# Side-chain changes in a minibinder against a MaoC-like protein

The target is a bacterial MaoC-like domain-containing protein.

Target sequence: MIMKYEVGFVFKKSFEITDEMVVGFAQVSQDRNPVHLDQEYASNTIFKNRIAHGMLLGGLISSILGNDFPGNGTIYLNQNLSFKKPVFLDAIVDFVVEIIEINPKGWLTLQTNCFTDGVMVIEGTALVIPPKYNDYGKYENTQTIL

Starting minibinder sequence: MFDFEKYEAFRGLDEEDLDFFNEMLELNYEAARRRGEDVTYEEVFEKYRWQFESQAKQALEER

Computed backbone of the complex, before any changes:
């Protein structure tokens, strides 16, 4: 089967944003801003509740591109993100990935947008090299040494 | 309702997997309609058939 990525294809996956995710992200990223971690502190901000790190959502975009679509073997070259609205704990976030361009090398420009209840919370784009498969859908890991 | 099991790549998927593919087809159909395309579900599936079949193969291999 020959690879045929097509402009316009849309992939969607949803995540619930849990306390465990936020605490875990704070630990690995070293971003311990109390607006994410401390309910009393957050209640006194303009947000009035704890919010997820914007970059946690960026990490979830990365997980989709690497695990789901285009999937394992994807090389992640660039990501632009605009944080439009806060994302509260326990929100269900819809991650929508669309192929908006394919260059002559077969690299994909992906629109990577996120929504809560149909309202955009993140607008973004990614540039990736998708995995190559042989005719039977197996991953081909070939590099040309020049 | 689109009949994915008509195609060999989708045979063996459980109900949860078939629900996923139905949702993905609907999403792509709606996206095409929002772009002003006058399409059927079958035409949308055929346009993106490689991607759908690749995802189905991945789902079967993870079992």
């Amino acid at each position: 089967m020959i690879m045929k990525y097509e402009v316009g294809f849309v992939f969607k996956k949803s995540f619930e944003i849990t306390d465990e995710m936020v605490v875990g992200f704070a630990q690995v990223s070293q971003d311990r801003n109390p607006v994410h971690l401390d309910q009393e502190y957050a209640s006194n901000t303009i947000f009035k509740n704890r919010i997820a790190h914007g970059m946690l959502l960026g990490g979830l975009i990365s997980s989709i591109l690497g695990n789901d679509f285009p999937g394992n073997g994807t090389i992640y070259l660039n990501q632009n993100l605009s944080f439009k609205k806060p994302v509260f704990l326990d929100a269900i976030v819809d991650f929508v990935v669309e192929i908006i361009e394919i260059n002559p090398k077969g690299w994909l420009t992906l629109q990577t947008n996120c929504f809560t209840d149909g309202v955009m919370v993140i607008e973004g784009t990614a540039l990736v090299i998708p995995p190559k498969y042989n005719d039977y859908g197996k991953y081909e890991n070939t590099q040309t040494i020049l | 309702m689109f009949d994915f099991e008509k195609y060999e790549a989708f045979r063996g998927l459980d109900e949860e997997d078939l629900d996923f593919f139905n949702e993905m087809l609907e999403l792509n159909y709606e996206a095409a309609r929002r772009r002003g395309e006058d399409v059927t579900y079958e035409e949308v599936f055929e346009k993106y058939r490689w991607q759908f079949e690749s995802q189905a193969k991945q789902a079967l291999e993870e079992r």

Every structure and binding outcome here is a prediction from a modelled interface, not a measurement.

## Round 1: Y48→F and K57→R

Problem: In binder helix 2, Y48 rests against target E6, G8 and F9, while K57 grazes target Y136 and G137. Is the variant predicted to be affinity-enhancing, affinity-reducing or neutral?

Solution: Affinity-enhancing, so it becomes the running best. F48 keeps the same partners, suggesting that the hydroxyl is dispensable, and R57 makes no lasting contact. Binder M24 and F52 now reach target F9. Neither change can be credited alone.

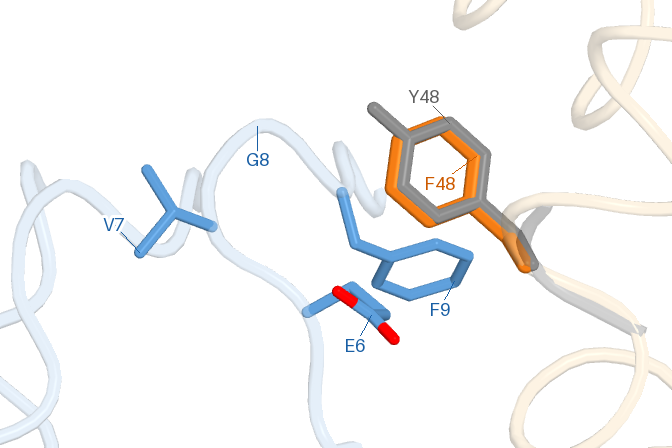
Y48→F beside target E6, G8 and F9, with the old side chain gray, the new one orange and target residues blue. Throughout, dashed lines are the polar contacts of just the one model drawn; some don't hold up in repeat predictions, and the text doesn't count them.

## Round 2: F20→D, M24→L, L27→W and W50→E

Problem: In binder helix 1, F20 touches target F11, M24 target F9 and F11, and L27 target V10. In helix 2, W50 covers target M1, M3, K4 and Y5. What do these changes do to predicted binding?

Solution: Nothing notable, and the running best stands. D20 loses contact, L24 keeps only target F11, and W27 shifts to target K12 and V96. E50 and binder Q51 hydrogen-bond to the target's K4 backbone, perhaps offsetting the lost packing.

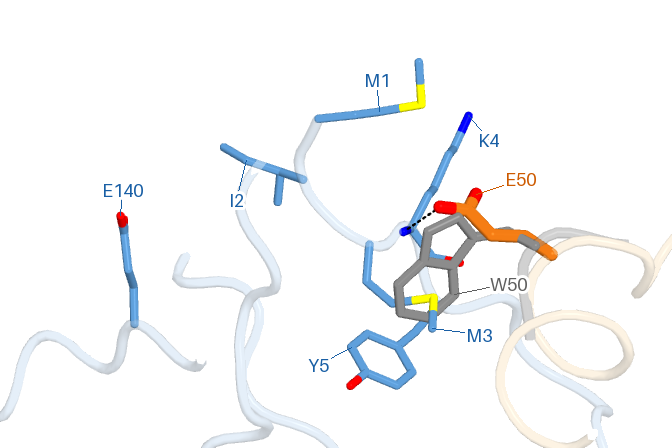
W50→E beside target M1 through Y5.

## Round 3: M24→Q and S54→Q

Problem: Binder M24 lies against target F9 and F11, while S54 in helix 2 has no regular partner. Is predicted binding increased, decreased or unchanged?

Solution: Increased, and both changes are kept. Q24 touches target K12 and hydrogen-bonds to its backbone. Q54 meets target Y133 and bonds to the G137 backbone. Glutamine's long, amide-tipped side chain may suit these exposed backbone groups.

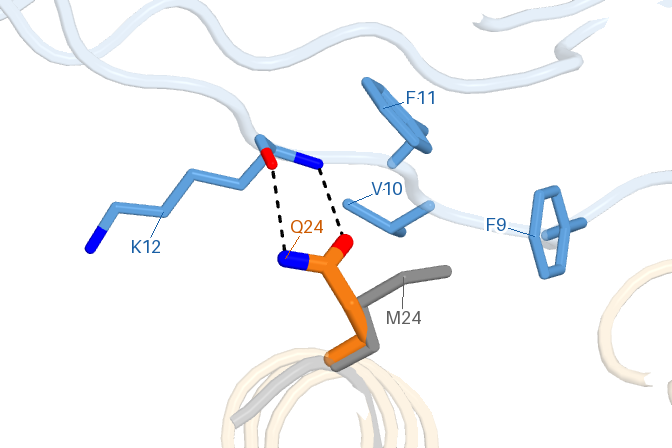
M24→Q beside target F9 through K12.

## Round 4: Q51→N

Problem: Q51 in binder helix 2 sits among target Y5, F9 and F69. Is predicted binding preserved with asparagine?

Solution: Yes, essentially preserved, and the running best keeps Q51. The shorter N51 retains only F9 from that aromatic group, but a hydrogen bond to the target's K4 backbone may compensate.

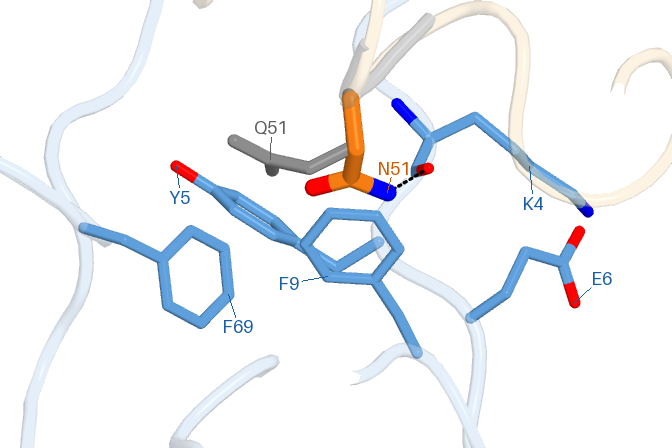
Q51→N beside target K4, Y5, F9 and F69.

## Round 5: F20→V, L27→F, W50→H and R57→Q

Problem: Binder F20 touches target F11, L27 target V10 and K12, and R57 target G137. W50 spans target M1, M3, K4, Y5 and Y133. In which direction do the changes push predicted binding?

Solution: Sharply downward, so none is kept. F27 adds target V96, but V20 and Q57 lose contact and H50 only brushes target K4. The combined loss of packing may be responsible, although round 2 shows that F20 and W50 can be replaced in other company.

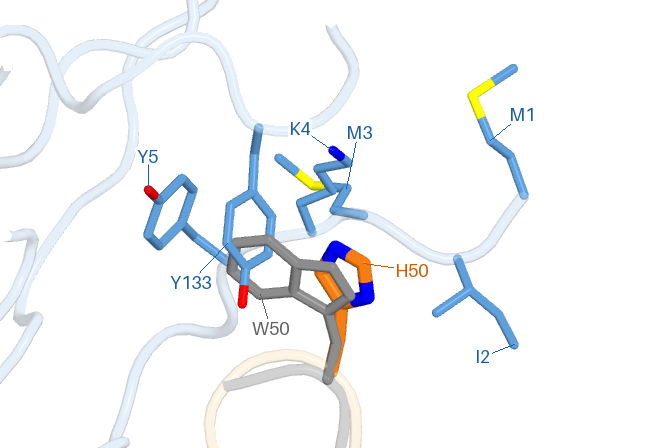
W50→H beside target M1 through Y5 and Y133.

## Round 6: K47→Q and Q55→Y

Problem: In binder helix 2, K47 grazes target E6 and V7, while Q55 touches target F11 and hydrogen-bonds to the D68 backbone. Is the variant predicted to enhance affinity, reduce it or be neutral?

Solution: To reduce it greatly, and it is dropped. Y55 leans on target F11 and D68 without the hydrogen bond, and Q47 stays peripheral. Tyrosine may be too bulky here, or removing a positive charge near target E6 may be costly.

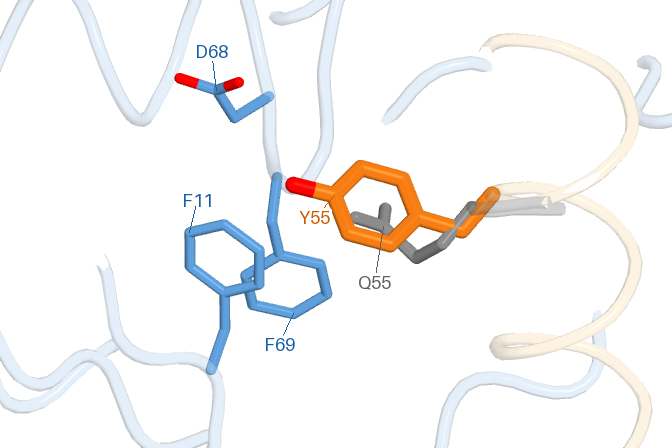
Q55→Y beside target F11, D68 and F69.

## Round 7: L27→I, W50→F, Q55→I and E62→R

Problem: Binder L27 touches target V10 and K12, W50 covers the target's N-terminal stretch and Y133, and Q55 meets target F11 and D68. E62 in helix 2 has no regular partner. What happens to predicted binding?

Solution: It strengthens, and all four changes join the running best. I27 keeps the same partners, while F50 gives up only target M1. I55 nestles against target F9, F11 and F69, and R62 hydrogen-bonds to the target's N67 backbone. Binder Q54 now bonds to target Y5. Nonpolar packing among the rings and charge reversal near target D68 are plausible contributors, though neither is isolated.

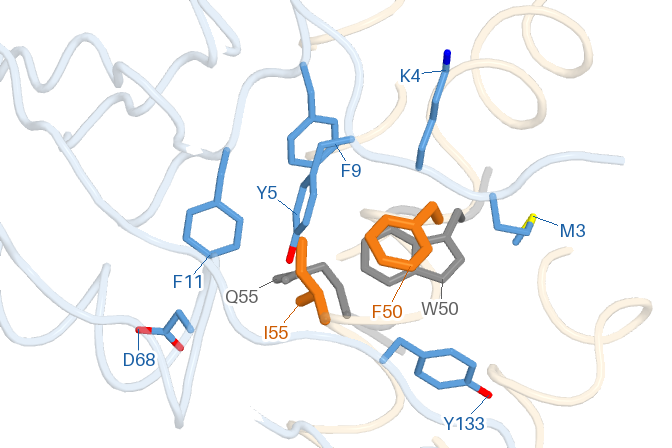
W50→F and Q55→I beside target K4, Y5, F9, F11 and D68.

## Round 8: K47→N and F48→I

Problem: Binder K47 skims target E6 and V7, and F48 lies across target E6, G8 and F9. Is modelled binding increased, decreased or unchanged?

Solution: Greatly decreased, so the running best stands. I48 reaches only target F9, and N47 just brushes target E6. A flat ring probably covers the backbone at G8 better than a branched chain, though losing the lysine may also matter.

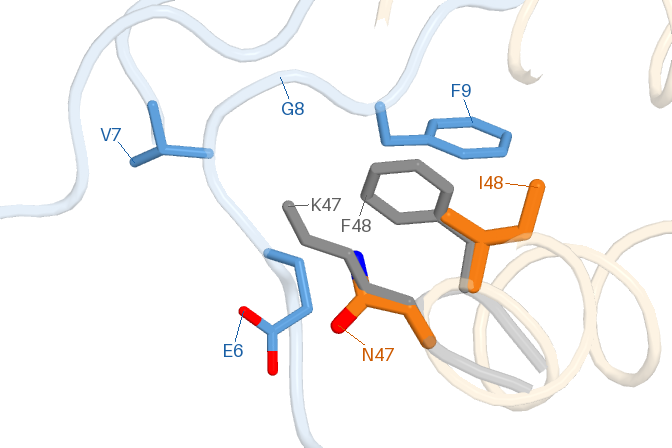
F48→I and K47→N beside target E6 through F9.

## Round 9: E23→D, R35→Q, Q54→F and R57→M

Problem: In binder helix 1, E23 forms a salt bridge with target K12, and R35 grazes target G8. Binder Q54 hydrogen-bonds to target Y5 and the P70 backbone, and R57 to target Y133. Is predicted binding preserved?

Solution: No, it is much reduced, and the changes are discarded. The shorter D23 loses the salt bridge, and Q35 makes no lasting contact. F54 touches target P131 and Y133, and M57 also meets Y133. This nonpolar packing apparently cannot replace the lost polar bonds.

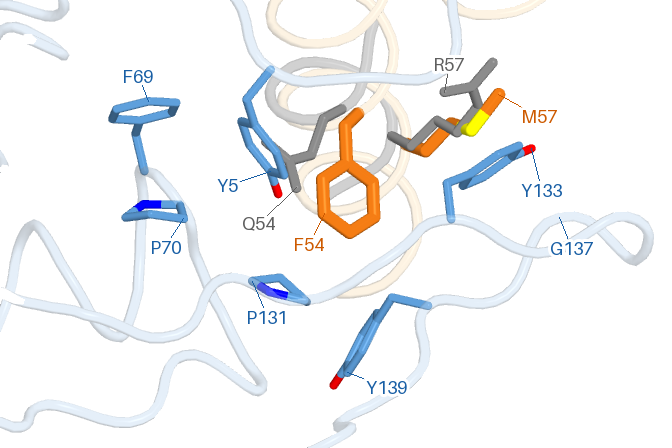
Q54→F and R57→M beside target Y5, P70, P131 and Y133.

## Round 10: Q24→R and K47→A

Problem: Binder Q24 hydrogen-bonds to the target's K12 backbone, and K47 lightly touches target E6 and V7. Which way do these changes push predicted binding?

Solution: Steeply downward, and neither is kept. R24 retains the bond and A47 still grazes target E6, so contacts explain little. Charge may matter, since the binder gains a positive group near target K12 and loses one near E6.

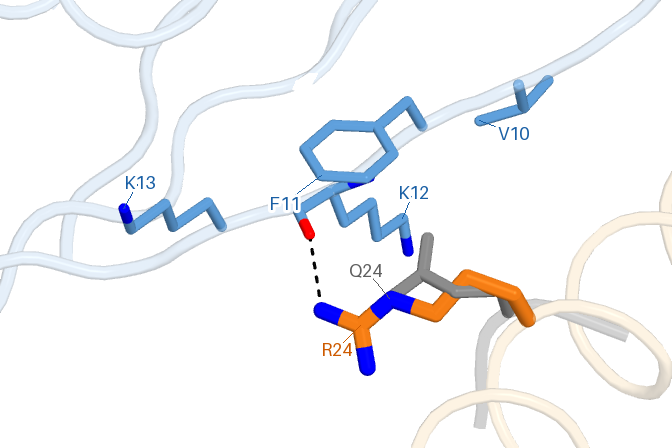
Q24→R beside target V10 through K13.

## Round 11: Q58→N

Problem: Q58 in binder helix 2 touches target G71 and hydrogen-bonds to the backbone of P70 and N72. Is shortening it predicted to be affinity-enhancing, affinity-reducing or neutral?

Solution: Affinity-enhancing, and N58 enters the running best. It bonds to the target backbone at D68 and P70, while binder Q54 gains packing against P70. This change stands alone, and the shorter amide probably fits this loop better.

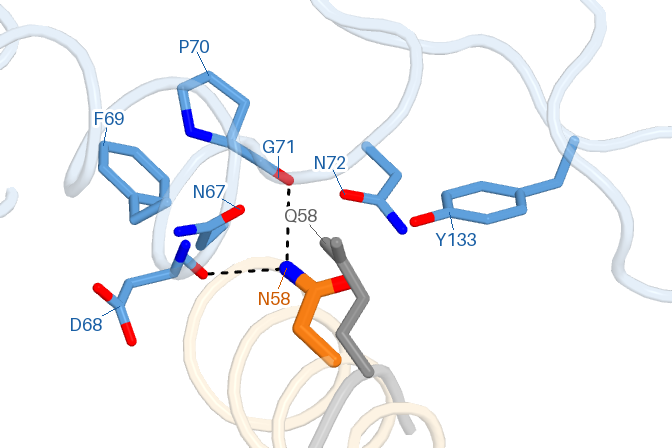
Q58→N beside target D68, P70, G71 and N72.

## Round 12: R35→K, F48→V, F52→R and Q54→F

Problem: Binder R35 grazes target G8, F48 covers target E6, G8 and F9, and F52 touches target F9. Q54 hydrogen-bonds to target Y5 and P70. What do the changes do to predicted binding?

Solution: They weaken it severely and are dropped. The variant cannot be placed reliably on the target, so its contacts are unknown. Losing the rings around target F9 and the amide at binder position 54 is a plausible cause.

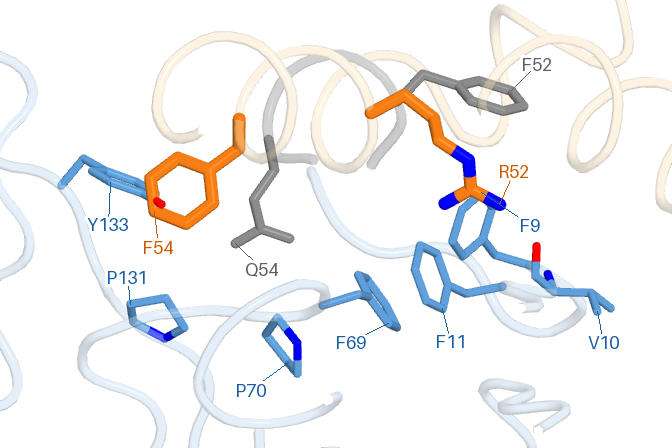
Q54→F and F52→R laid onto the earlier design's pose, beside target F9, F11, P70 and Y133.

## Round 13: Q51→M

Problem: Binder Q51 still sits among target Y5, F9 and F69. With methionine, is predicted binding increased, decreased or unchanged?

Solution: About unchanged, so Q51 stays. M51 keeps those partners and adds target E6. With round 4, this suggests that the site accepts both polar and nonpolar side chains of moderate size.

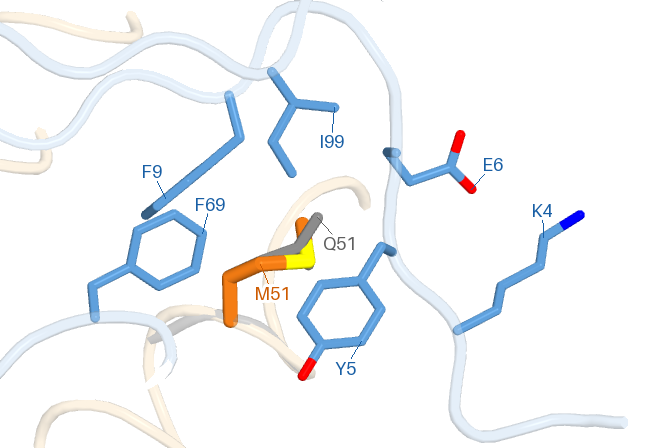
Q51→M beside target Y5, E6, F9 and F69.

## Round 14: N58→R and R62→A

Problem: Binder N58 hydrogen-bonds to the target backbone at D68 and P70. R62 bonds to the target's N67 backbone and forms a salt bridge with D68. Is modelled binding preserved?

Solution: No, it is reduced, and the running best stands. R58 bonds to target P70 and Y133 and touches G71, while A62 loses contact. Releasing target N67 and D68 probably outweighs the new contacts.

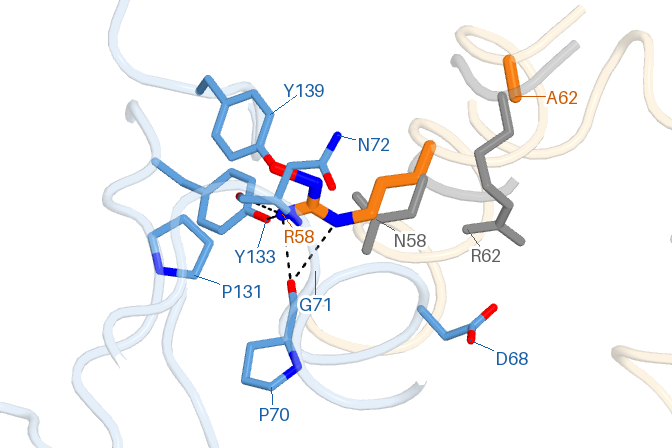
N58→R and R62→A beside target D68, P70, G71 and Y133.

## Round 15: I55→T and R62→K

Problem: Binder I55 rests on target F9, F11 and F69, and R62 holds target N67 and D68. In which direction does predicted binding move?

Solution: It stays roughly put, and neither change is adopted. T55 keeps target F11 and F69. K62 loses the N67 bond and nears the target's positive K13, but retains the D68 salt bridge. Preserving a branched shape and a positive charge may be enough.

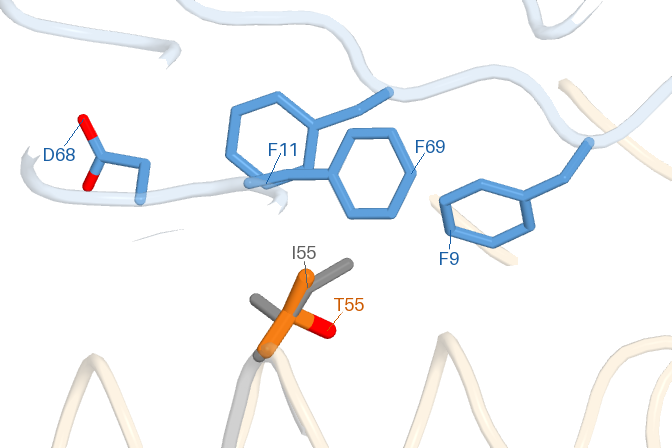
I55→T beside target F9, F11, D68 and F69.

## Round 16: Q24→V and E61→D

Problem: Binder Q24 hydrogen-bonds to the target's K12 backbone, while E61 in helix 2 has no regular partner. Is the variant predicted to be affinity-enhancing, affinity-reducing or neutral?

Solution: Affinity-reducing, so it is set aside. V24 touches target F9, but its side chain cannot hydrogen-bond. Since D61 also makes no lasting contact, the lost bond is the likelier cause.

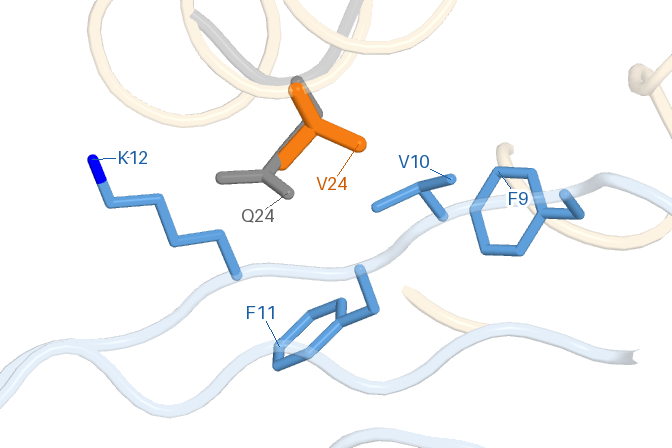
Q24→V beside target F9 through K12.

## The overall best design

The round 11 design is the overall best, with a confidently modelled interface and far better predicted binding than the start. It carries M24→Q, L27→I, Y48→F, W50→F, S54→Q, Q55→I, K57→R, Q58→N and E62→R.

Final sequence: MFDFEKYEAFRGLDEEDLDFFNEQLEINYEAARRRGEDVTYEEVFEKFRFQFEQIARNALERR

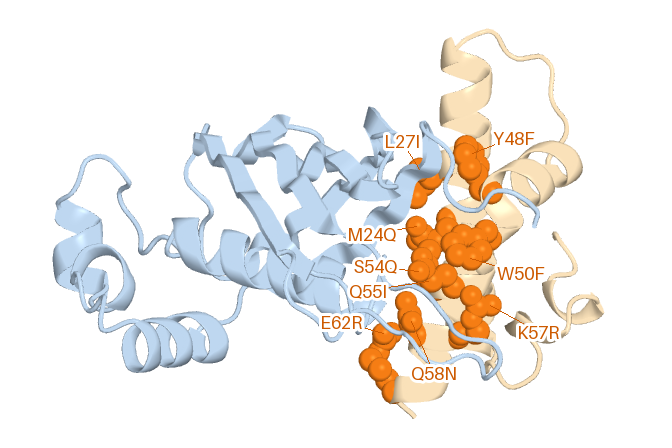
The final complex, with the target pale blue, the binder pale orange and side chains that differ from the start as orange spheres.

## What this target wants from a binder

The predictions favor nonpolar packing around target Y5, F9, F11 and F69. The binder supplies rings at 20, 48, 50 and 52 and a compact branched side chain at 55, with I27 against target V10 and K12. Binder position 51 is tolerant.

Around this core, they favor amides that reach target backbone: binder Q24 to K12, N28 to V10, Q54 to P70, and N58 to D68 and P70. Complementary charges pair binder E23 with target K12, and R or K at binder position 62 with target D68.

They disfavor variants with branched aliphatic residues at 48, aromatic rings at 54 or 55, R or V at 24, or A at 62. Every variant lacking binder K47 also fares far worse, despite that residue's light contact. All of these changes come bundled with others, so each warning is an inference.